# A minibinder against a DUF1353 domain-containing protein

The target is a DUF1353 domain-containing protein from Alphaproteobacteria.

Target sequence: MERFPDELVLRKLNGSEWEVQARFRYWSARLLWWIEVPAGFTTDLASIPWFGRWYVSVDGDHTKAAVVHDYLYTRASAATFPSLTRREADRVFREALRLRGVGPIKTWIMYAAVRIGGGRMYRDE

Starting binder: QRRRLLIVIFSGAEVRDVSDLSPGEIVEIFERAGREALERDPDVEIEVDLDVDEDGTAVVEAQFGDVNVILIYPDDEDDARRLYERVSARLASL

Modelled complex:
């Protein structure tokens, strides 16, 4: 089964914001469900830690995982995943990074970054 | 021989191969991190968790405010669970 069946199509908005142009799906084995990022979703890709070569790439190995993770942090995703904790959303990010081919060490570093940095941003609650 | 064990401490991002350390020495790493976090903030919340990835990698993770300590067992969930229990007990006693 293709876990990322859709192409990620982003449009640059302003500053560091991007808008998803077409529905973008990810199958999460951790959730046993599809995460559907709707067209029109905007993100600044905050889940991507600043490393020179990683920060500015929108077609890097990690970008699809970052979009999924940013979406799970929003209230809109609570319609589908009302009980999803921040910890579980961060674990889905780790899952998705590995599926995109991000190496184990980088995956763990990116996971640790969102564990430390994401608390007050999760679902604006 | 165990494969690489990884400890990641964000805020300075340290990666260490701890394959040569005893389980007790590894527990002391978690305890030291917890004691230092409590010295900085006596009200800090300490979370300890055990997780297993799709590829069988088992992980013991502790969060102490802005510090995250992650111990990775590439293919030994049983040892990870035993360490998790020891770390949980030690950190609960702080």
């Amino acid at each position: 089964m293709e876990r990322f069946p859709d192409e990620l199509v982003l449009r640059k908005l302003n500053g560091s914001e991007w808008e998803v142009q077409a529905r973008f799906r990810y199958w999460s084995a951790r959730l046993l469900w599809w995460i559907e990022v709707p067209a029109g979703f905007t993100t600044d890709l905050a889940s991507i830690p600043w490393f020179g070569r990683w920060y500015v790439s929108v077609d890097g190995d990690h970008t699809k995982a970052a979009v999924v993770h940013d979406y799970l942090y929003t209230r809109a995703s609570a319609a589908t995943f009302p009980s999803l904790t921040r910890r579980e959303a961060d674990r889905v990010f780790r899952e998705a990074l590995r599926l995109r081919g991000v190496g184990p060490i980088k995956t763990w570093i990116m996971y640790a970054a969102v564990r430390i940095g994401g608390g007050r941003m999760y679902r604006d609650e | 021989q165990r494969r690489r064990l990884l400890i990641v401490i964000f805020s300075g991002a340290e990666v260490r191969d701890v394959s040569d350390l005893s389980p007790g020495e590894i527990v002391e790493i978690f305890e030291r991190a917890g004691r230092e976090a409590l010295e900085r903030d006596p009200d800090v919340e300490i979370e300890v968790d055990l997780d297993v990835d799709e590829d069988g990698t088992a992980v013991v993770e502790a969060q102490f405010g802005d510090v995250n300590v992650i111990l990775i067992y590439p293919d030994d969930e049983d040892d990870a669970r035993r360490l998790y229990e020891r770390v949980s007990a030690r950190l609960a006693s702080l």

The effect of each sequence change is inferred from a modelled complex, so structures and outcomes alike are computed, not measured.

## The target's arginines

In round 1, the binder replacements E61->D/D66->N rank worse than the starting design, which is the initial reference. On strand 4, E61 forms a salt bridge with target R115 and both hydrogen bonds to and lies against target Y111. Aspartate keeps the charge but only grazes Y111, probably because it is one carbon shorter. Loop position 66 skims target I116 either way.

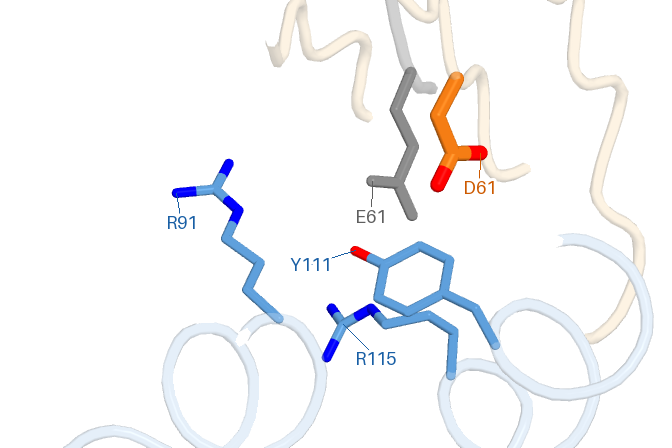
E61->D beside target R91, Y111 and R115, with the old side chain gray, the new one orange and target residues blue. Each close-up shows one of several predicted models, with close polar atoms joined by dashes; the text follows the consensus of the predictions, so the two can differ.

Round 2, D53->N/E54->L, ranks far lower. In the reference, D53 on strand 3 pairs with target R30 and R94, and E54 in the following loop pairs with target R3. The variant cannot be placed reliably, so the loss of these negative charges is only a likely explanation.

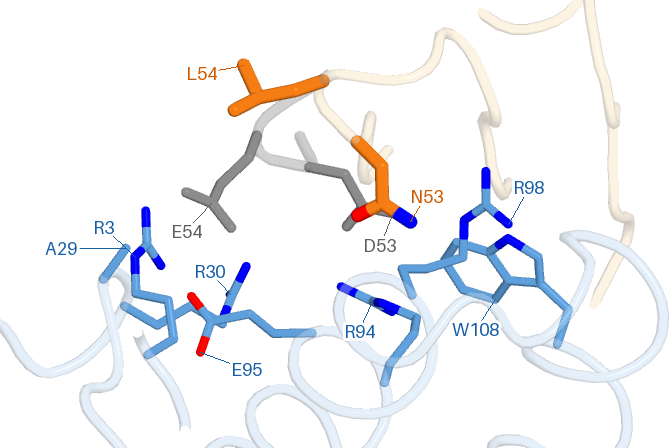
D53->N/E54->L with target R3, A29, R30, R94, E95, R98 and W108.

V59->R/E61->Y, in round 3, is predicted to be very damaging. Binder V59 normally rests on target W108, with E61 further along strand 4. No dependable pose emerges, but adding a positive charge while removing a negative one plausibly suits this arginine-rich surface poorly.

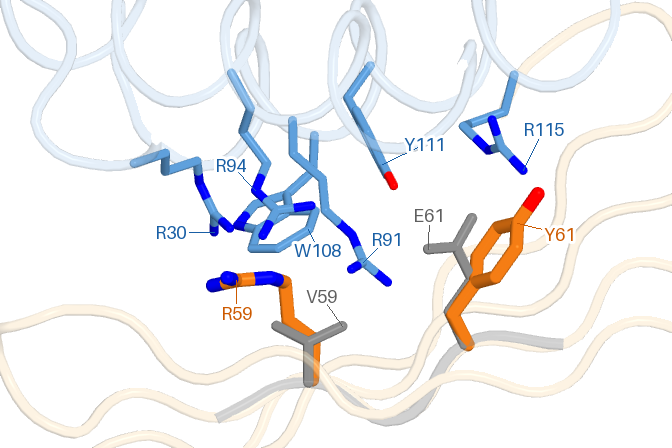
V59->R/E61->Y laid onto the reference pose, with target R30, R91, R94, W108, Y111 and R115.

## The sheet facing target W108 and I116

Round 4 makes I9->S/V52->W and ranks far higher, becoming the reference. On strand 1, I9 has no stable partner, whereas the smaller serine sits against target I116. On strand 3, V52 only brushes target R30, while W52 makes backbone hydrogen bonds to target R30 and R94. Since these bonds involve the backbone, tryptophan may act by changing how the strand sits.

The binder's acids also rearrange: D53 trades target R30 for R98, E61 gains target R91, and E54 loses target R3. Neither replacement can be credited alone.

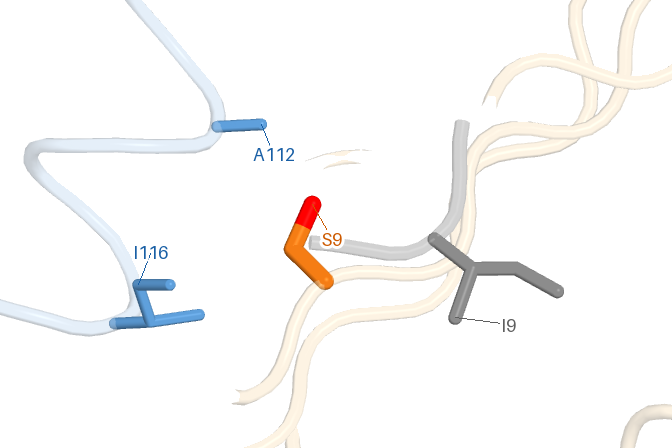
I9->S with target A112 and I116.

V27->A/I70->V ranks better in round 5 and is carried forward. Position 27, in the binder's first helix, makes no lasting target contact before or after. On strand 5, V70 keeps the contact with target W108 but gives up Y111. Binder D53 gains a hydrogen bond to W108, while E61 loses its bridge to target R115. A smaller side chain may let the sheet settle around W108, though these mixed changes do not clearly explain the gain.

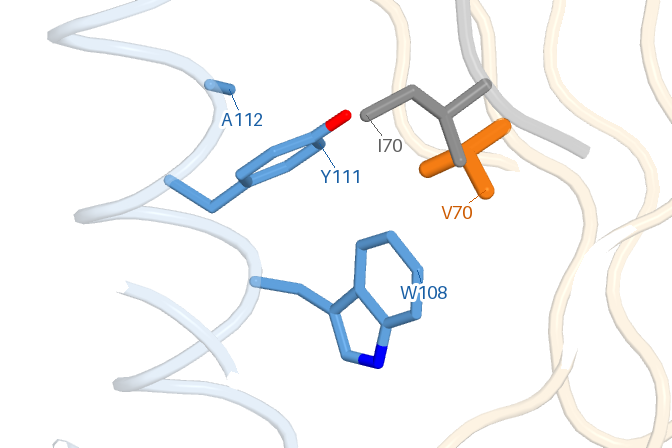
I70->V with target W108, Y111 and A112.

With S9->T/A13->L, round 6 ranks lower. T9 reaches target A112 as well as I116, and position 13 on strand 2 meets target I109 as either residue. Further away, binder W52 loses its backbone bond to target R94, and D53 leaves target W108. The added bulk may nudge the sheet at the expense of those contacts.

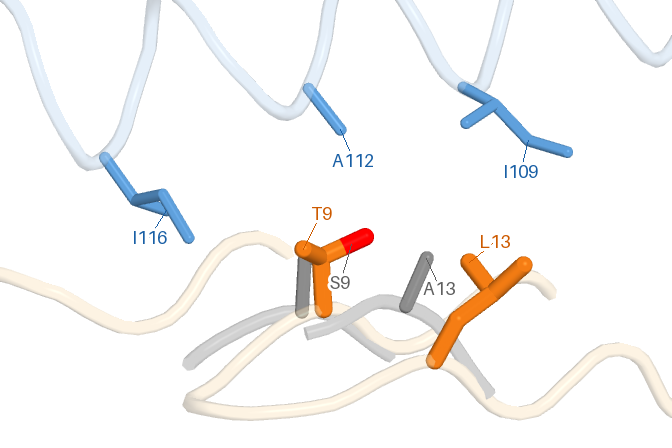
S9->T/A13->L with target I109, A112 and I116.

Round 7 combines W52->V/T57->S/V59->S and ranks worse. Both serines touch target W108, with S57 adding a hydrogen bond where threonine has no steady contact. However, V52 lacks the backbone bonds of W52, the binder shifts, and salt bridges from D51 to target R30 and from D53 to target R98 disappear. This fits a useful role for W52 without isolating it.

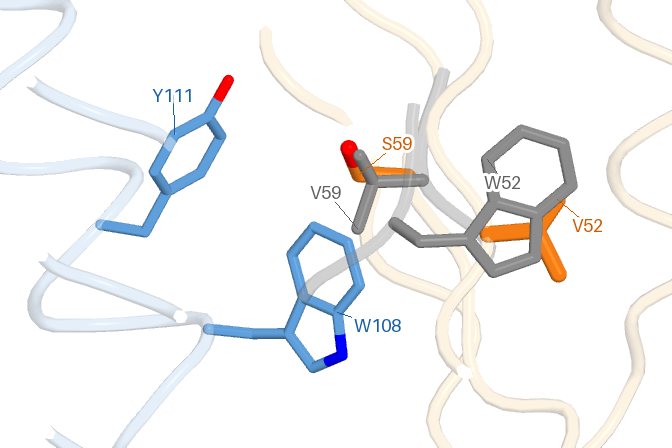
W52->V and V59->S with target W108 and Y111, the old binder laid onto the new pose.

## Binder loops and neighbouring strands

In round 8, D51->S/E54->R is predicted to be severely damaging. In the reference, D51 bridges target R30, R91 and R94, and E54 lies against target E95 and R98. Arginine at 54 might complement E95, but it would also face R98, and serine leaves the arginine cluster without its central acid. The variant has no trustworthy pose against which to check this reading.

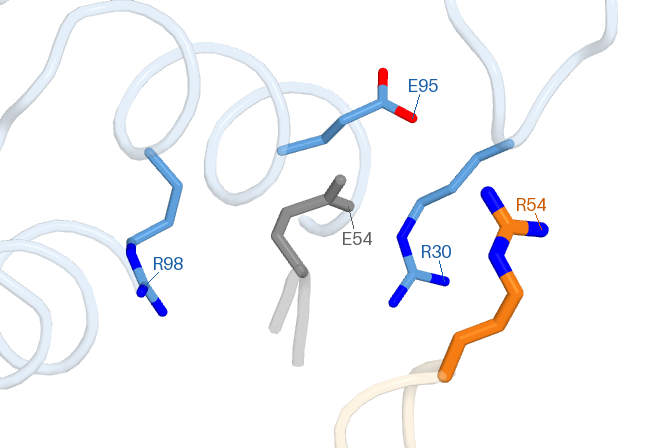
E54->R laid onto the reference pose, with target R30, E95 and R98.

D20->R/E54->P ranks lower in round 9. Loop position 20 has no steady target contact, and proline retains the packing against target E95 and R98 while removing a like-charge pairing. Binder D53 even gains a bridge to target R94. The contacts do not explain the drop; a less negative binder or a constrained loop could contribute.

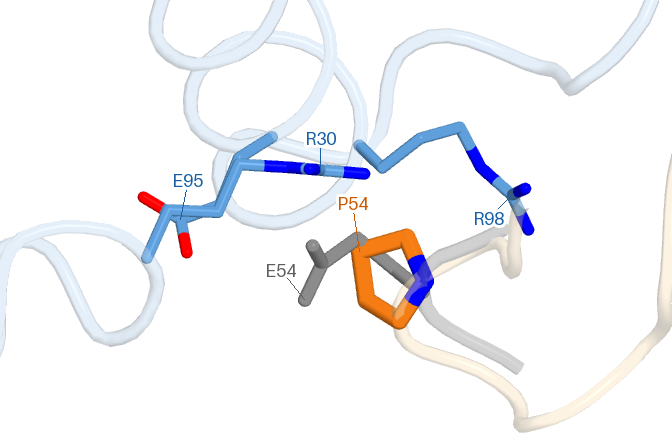
E54->P with target R30, E95 and R98.

Round 10, F10->V/D66->F, is predicted to be tolerated, ranking about level with the reference, which stays in place. Position 10 grazes target I116 as either residue, while position 66 exchanges a glancing contact with I116 for packing against target G118. Both loop sites appear peripheral.

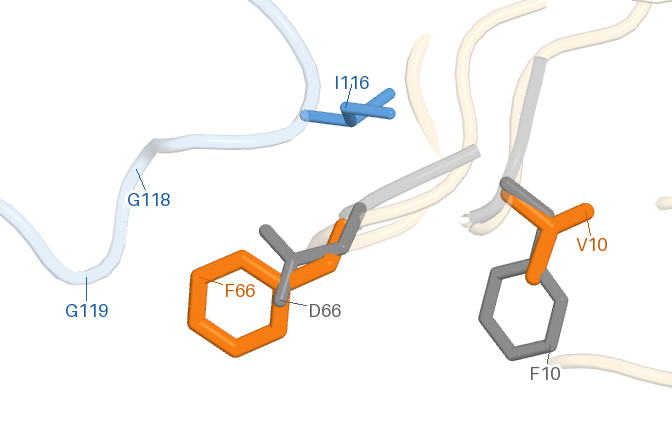
F10->V/D66->F with target I116, G118 and G119.

## Binder strands 4 and 5

E61->K/N68->T/I72->M ranks far worse in round 11. In the reference, E61 engages target R91 and Y111, N68 leans on target R115, and I72 meets target W108. The variant's placement is uncertain. Charge reversal at 61 is the likeliest cause, although the other replacements may share the blame.

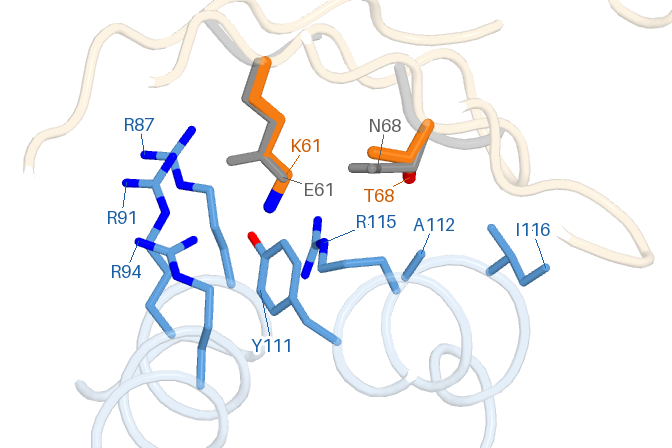
E61->K and N68->T laid onto the reference pose, with target residues including R91, Y111 and R115.

Round 12 brings S11->M/V59->S/I72->V, which is predicted to be advantageous and becomes the reference. Loop position 11 still only skims target I116. The smaller S59 and V72 both stay against target W108, and binder V15 now reaches target I109. D53 bridges target R30 and R94 in place of R98, though its hydrogen bond to W108 is lost, as is the bond from W52 to R94.

Reduced bulk around W108 may again improve the fit. V59->S also appears in the lower-ranking round 7, so its own contribution remains unclear.

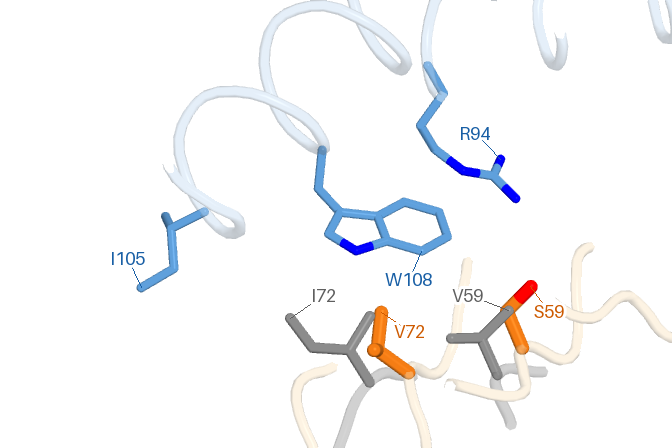
V59->S and I72->V with target R94, I105 and W108.

In round 13, F10->Y/V72->I ranks far lower. Y10 loses the faint contact with target I116. The restored isoleucine touches target I109 as well as W108, but the pose moves, and binder L5, I7 and V15 come away from target I105, W108 and I109, respectively. Earlier references accommodate I72, so any cost from its extra carbon may depend on its neighbours, and Y10 could also be responsible.

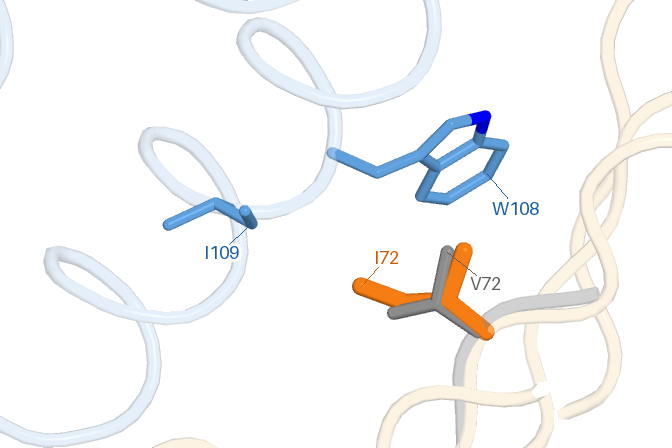
V72->I with target W108 and I109, the old binder laid onto the new pose.

## The two flanks of the binder's sheet

L5->Q/E54->Q ranks worse in round 14. On strand 1, leucine packs against target I105, which glutamine hardly reaches. Q54 stays against target A29 and avoids the like charge of target E95, but forfeits the bridge to target R3 that E54 makes in this reference. Either the hydrophobic or the ionic loss could account for the result.

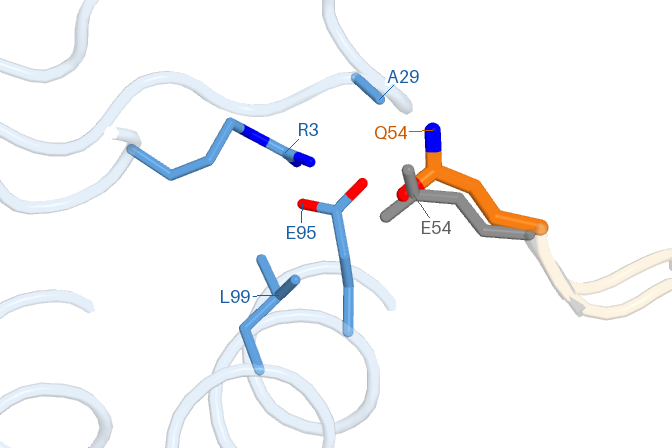
E54->Q with target R3, A29, E95 and L99.

Round 15, F10->M/D49->E/D51->W, is predicted to be highly damaging. M10 remains marginal, and E49 keeps the bridge to target R91 while leaving target R87. W51 spreads over target R91, R94, W108 and Y111 but cannot form the aspartate's salt bridges. The binder shifts, separating S9 from target I116 and W52 from target R30. Broad packing seems a poor substitute for charge at 51.

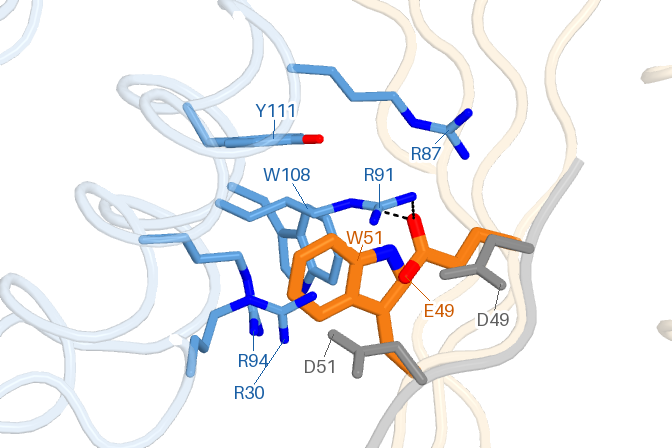
D49->E and D51->W with target R30, R87, R91, R94, W108 and Y111, the old binder laid onto the new pose.

E47->M/E61->A ranks far worse in round 16. Methionine gives up the strand 3 salt bridge to target R87, and alanine loses the bridges to target R91 and R115 along with the hydrogen bond to target Y111. The pose changes and binder L5, I7 and S9 lose their packing partners, suggesting that these acids help position the whole sheet.

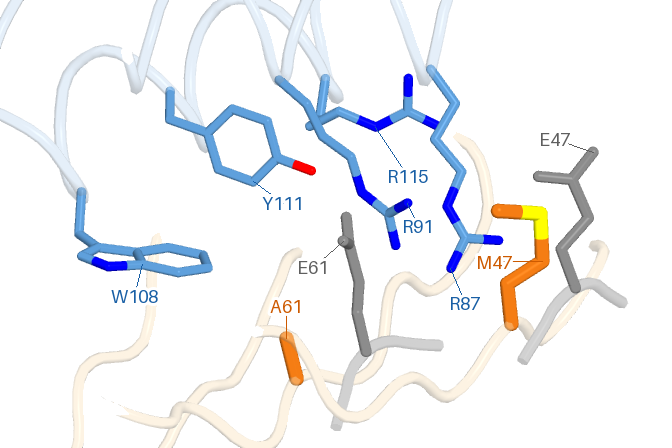
E47->M/E61->A with target R87, R91, W108, Y111 and R115, the old binder laid onto the new pose.

## The whole interface

The best design is the reference from round 12, carrying I9->S/S11->M/V27->A/V52->W/V59->S/I70->V/I72->V. It ranks far higher than the start, and its interface is predicted with confidence.

Final binder: QRRRLLIVSFMGAEVRDVSDLSPGEIAEIFERAGREALERDPDVEIEVDLDWDEDGTASVEAQFGDVNVVLVYPDDEDDARRLYERVSARLASL

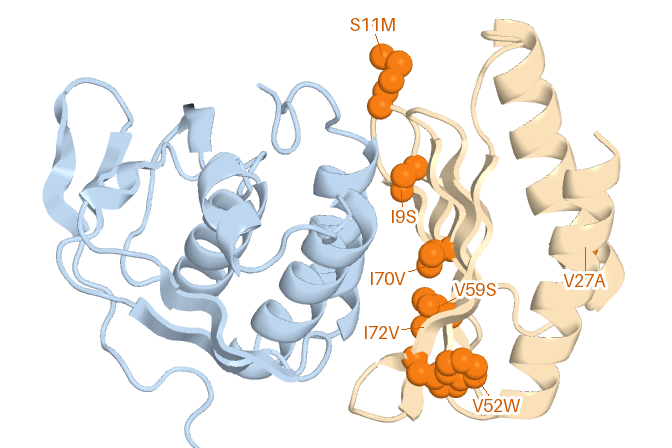
The final complex, with the target pale blue, the binder pale orange and side chains that differ from the start as orange spheres.

The predictions favor an acidic sheet facing the target's arginines. Binder D51 pairs with target R30, R91 and R94, while a glutamate at 61 has the reach for target R91, Y111 and R115. Binder E47, D49, D53, E54 and D55 extend this network, and tryptophan at 52 accompanies a backbone bond to target R30.

Along the target helix, the favored side chains are compact: binder S59, V70 and V72 around target W108, and S9 against target I116. Hydrophobic L5, I7 and V15 cover target I105, W108 and I109, while polar Q63 and N68 meet target R115.

Because every round changes several residues, advice on single positions is an inference. The predictions argue most strongly against removing or reversing interface negative charges, especially at binder 51 and 61, and more tentatively against shortening E61, making L5 polar or adding bulk at 9, 13 and 72.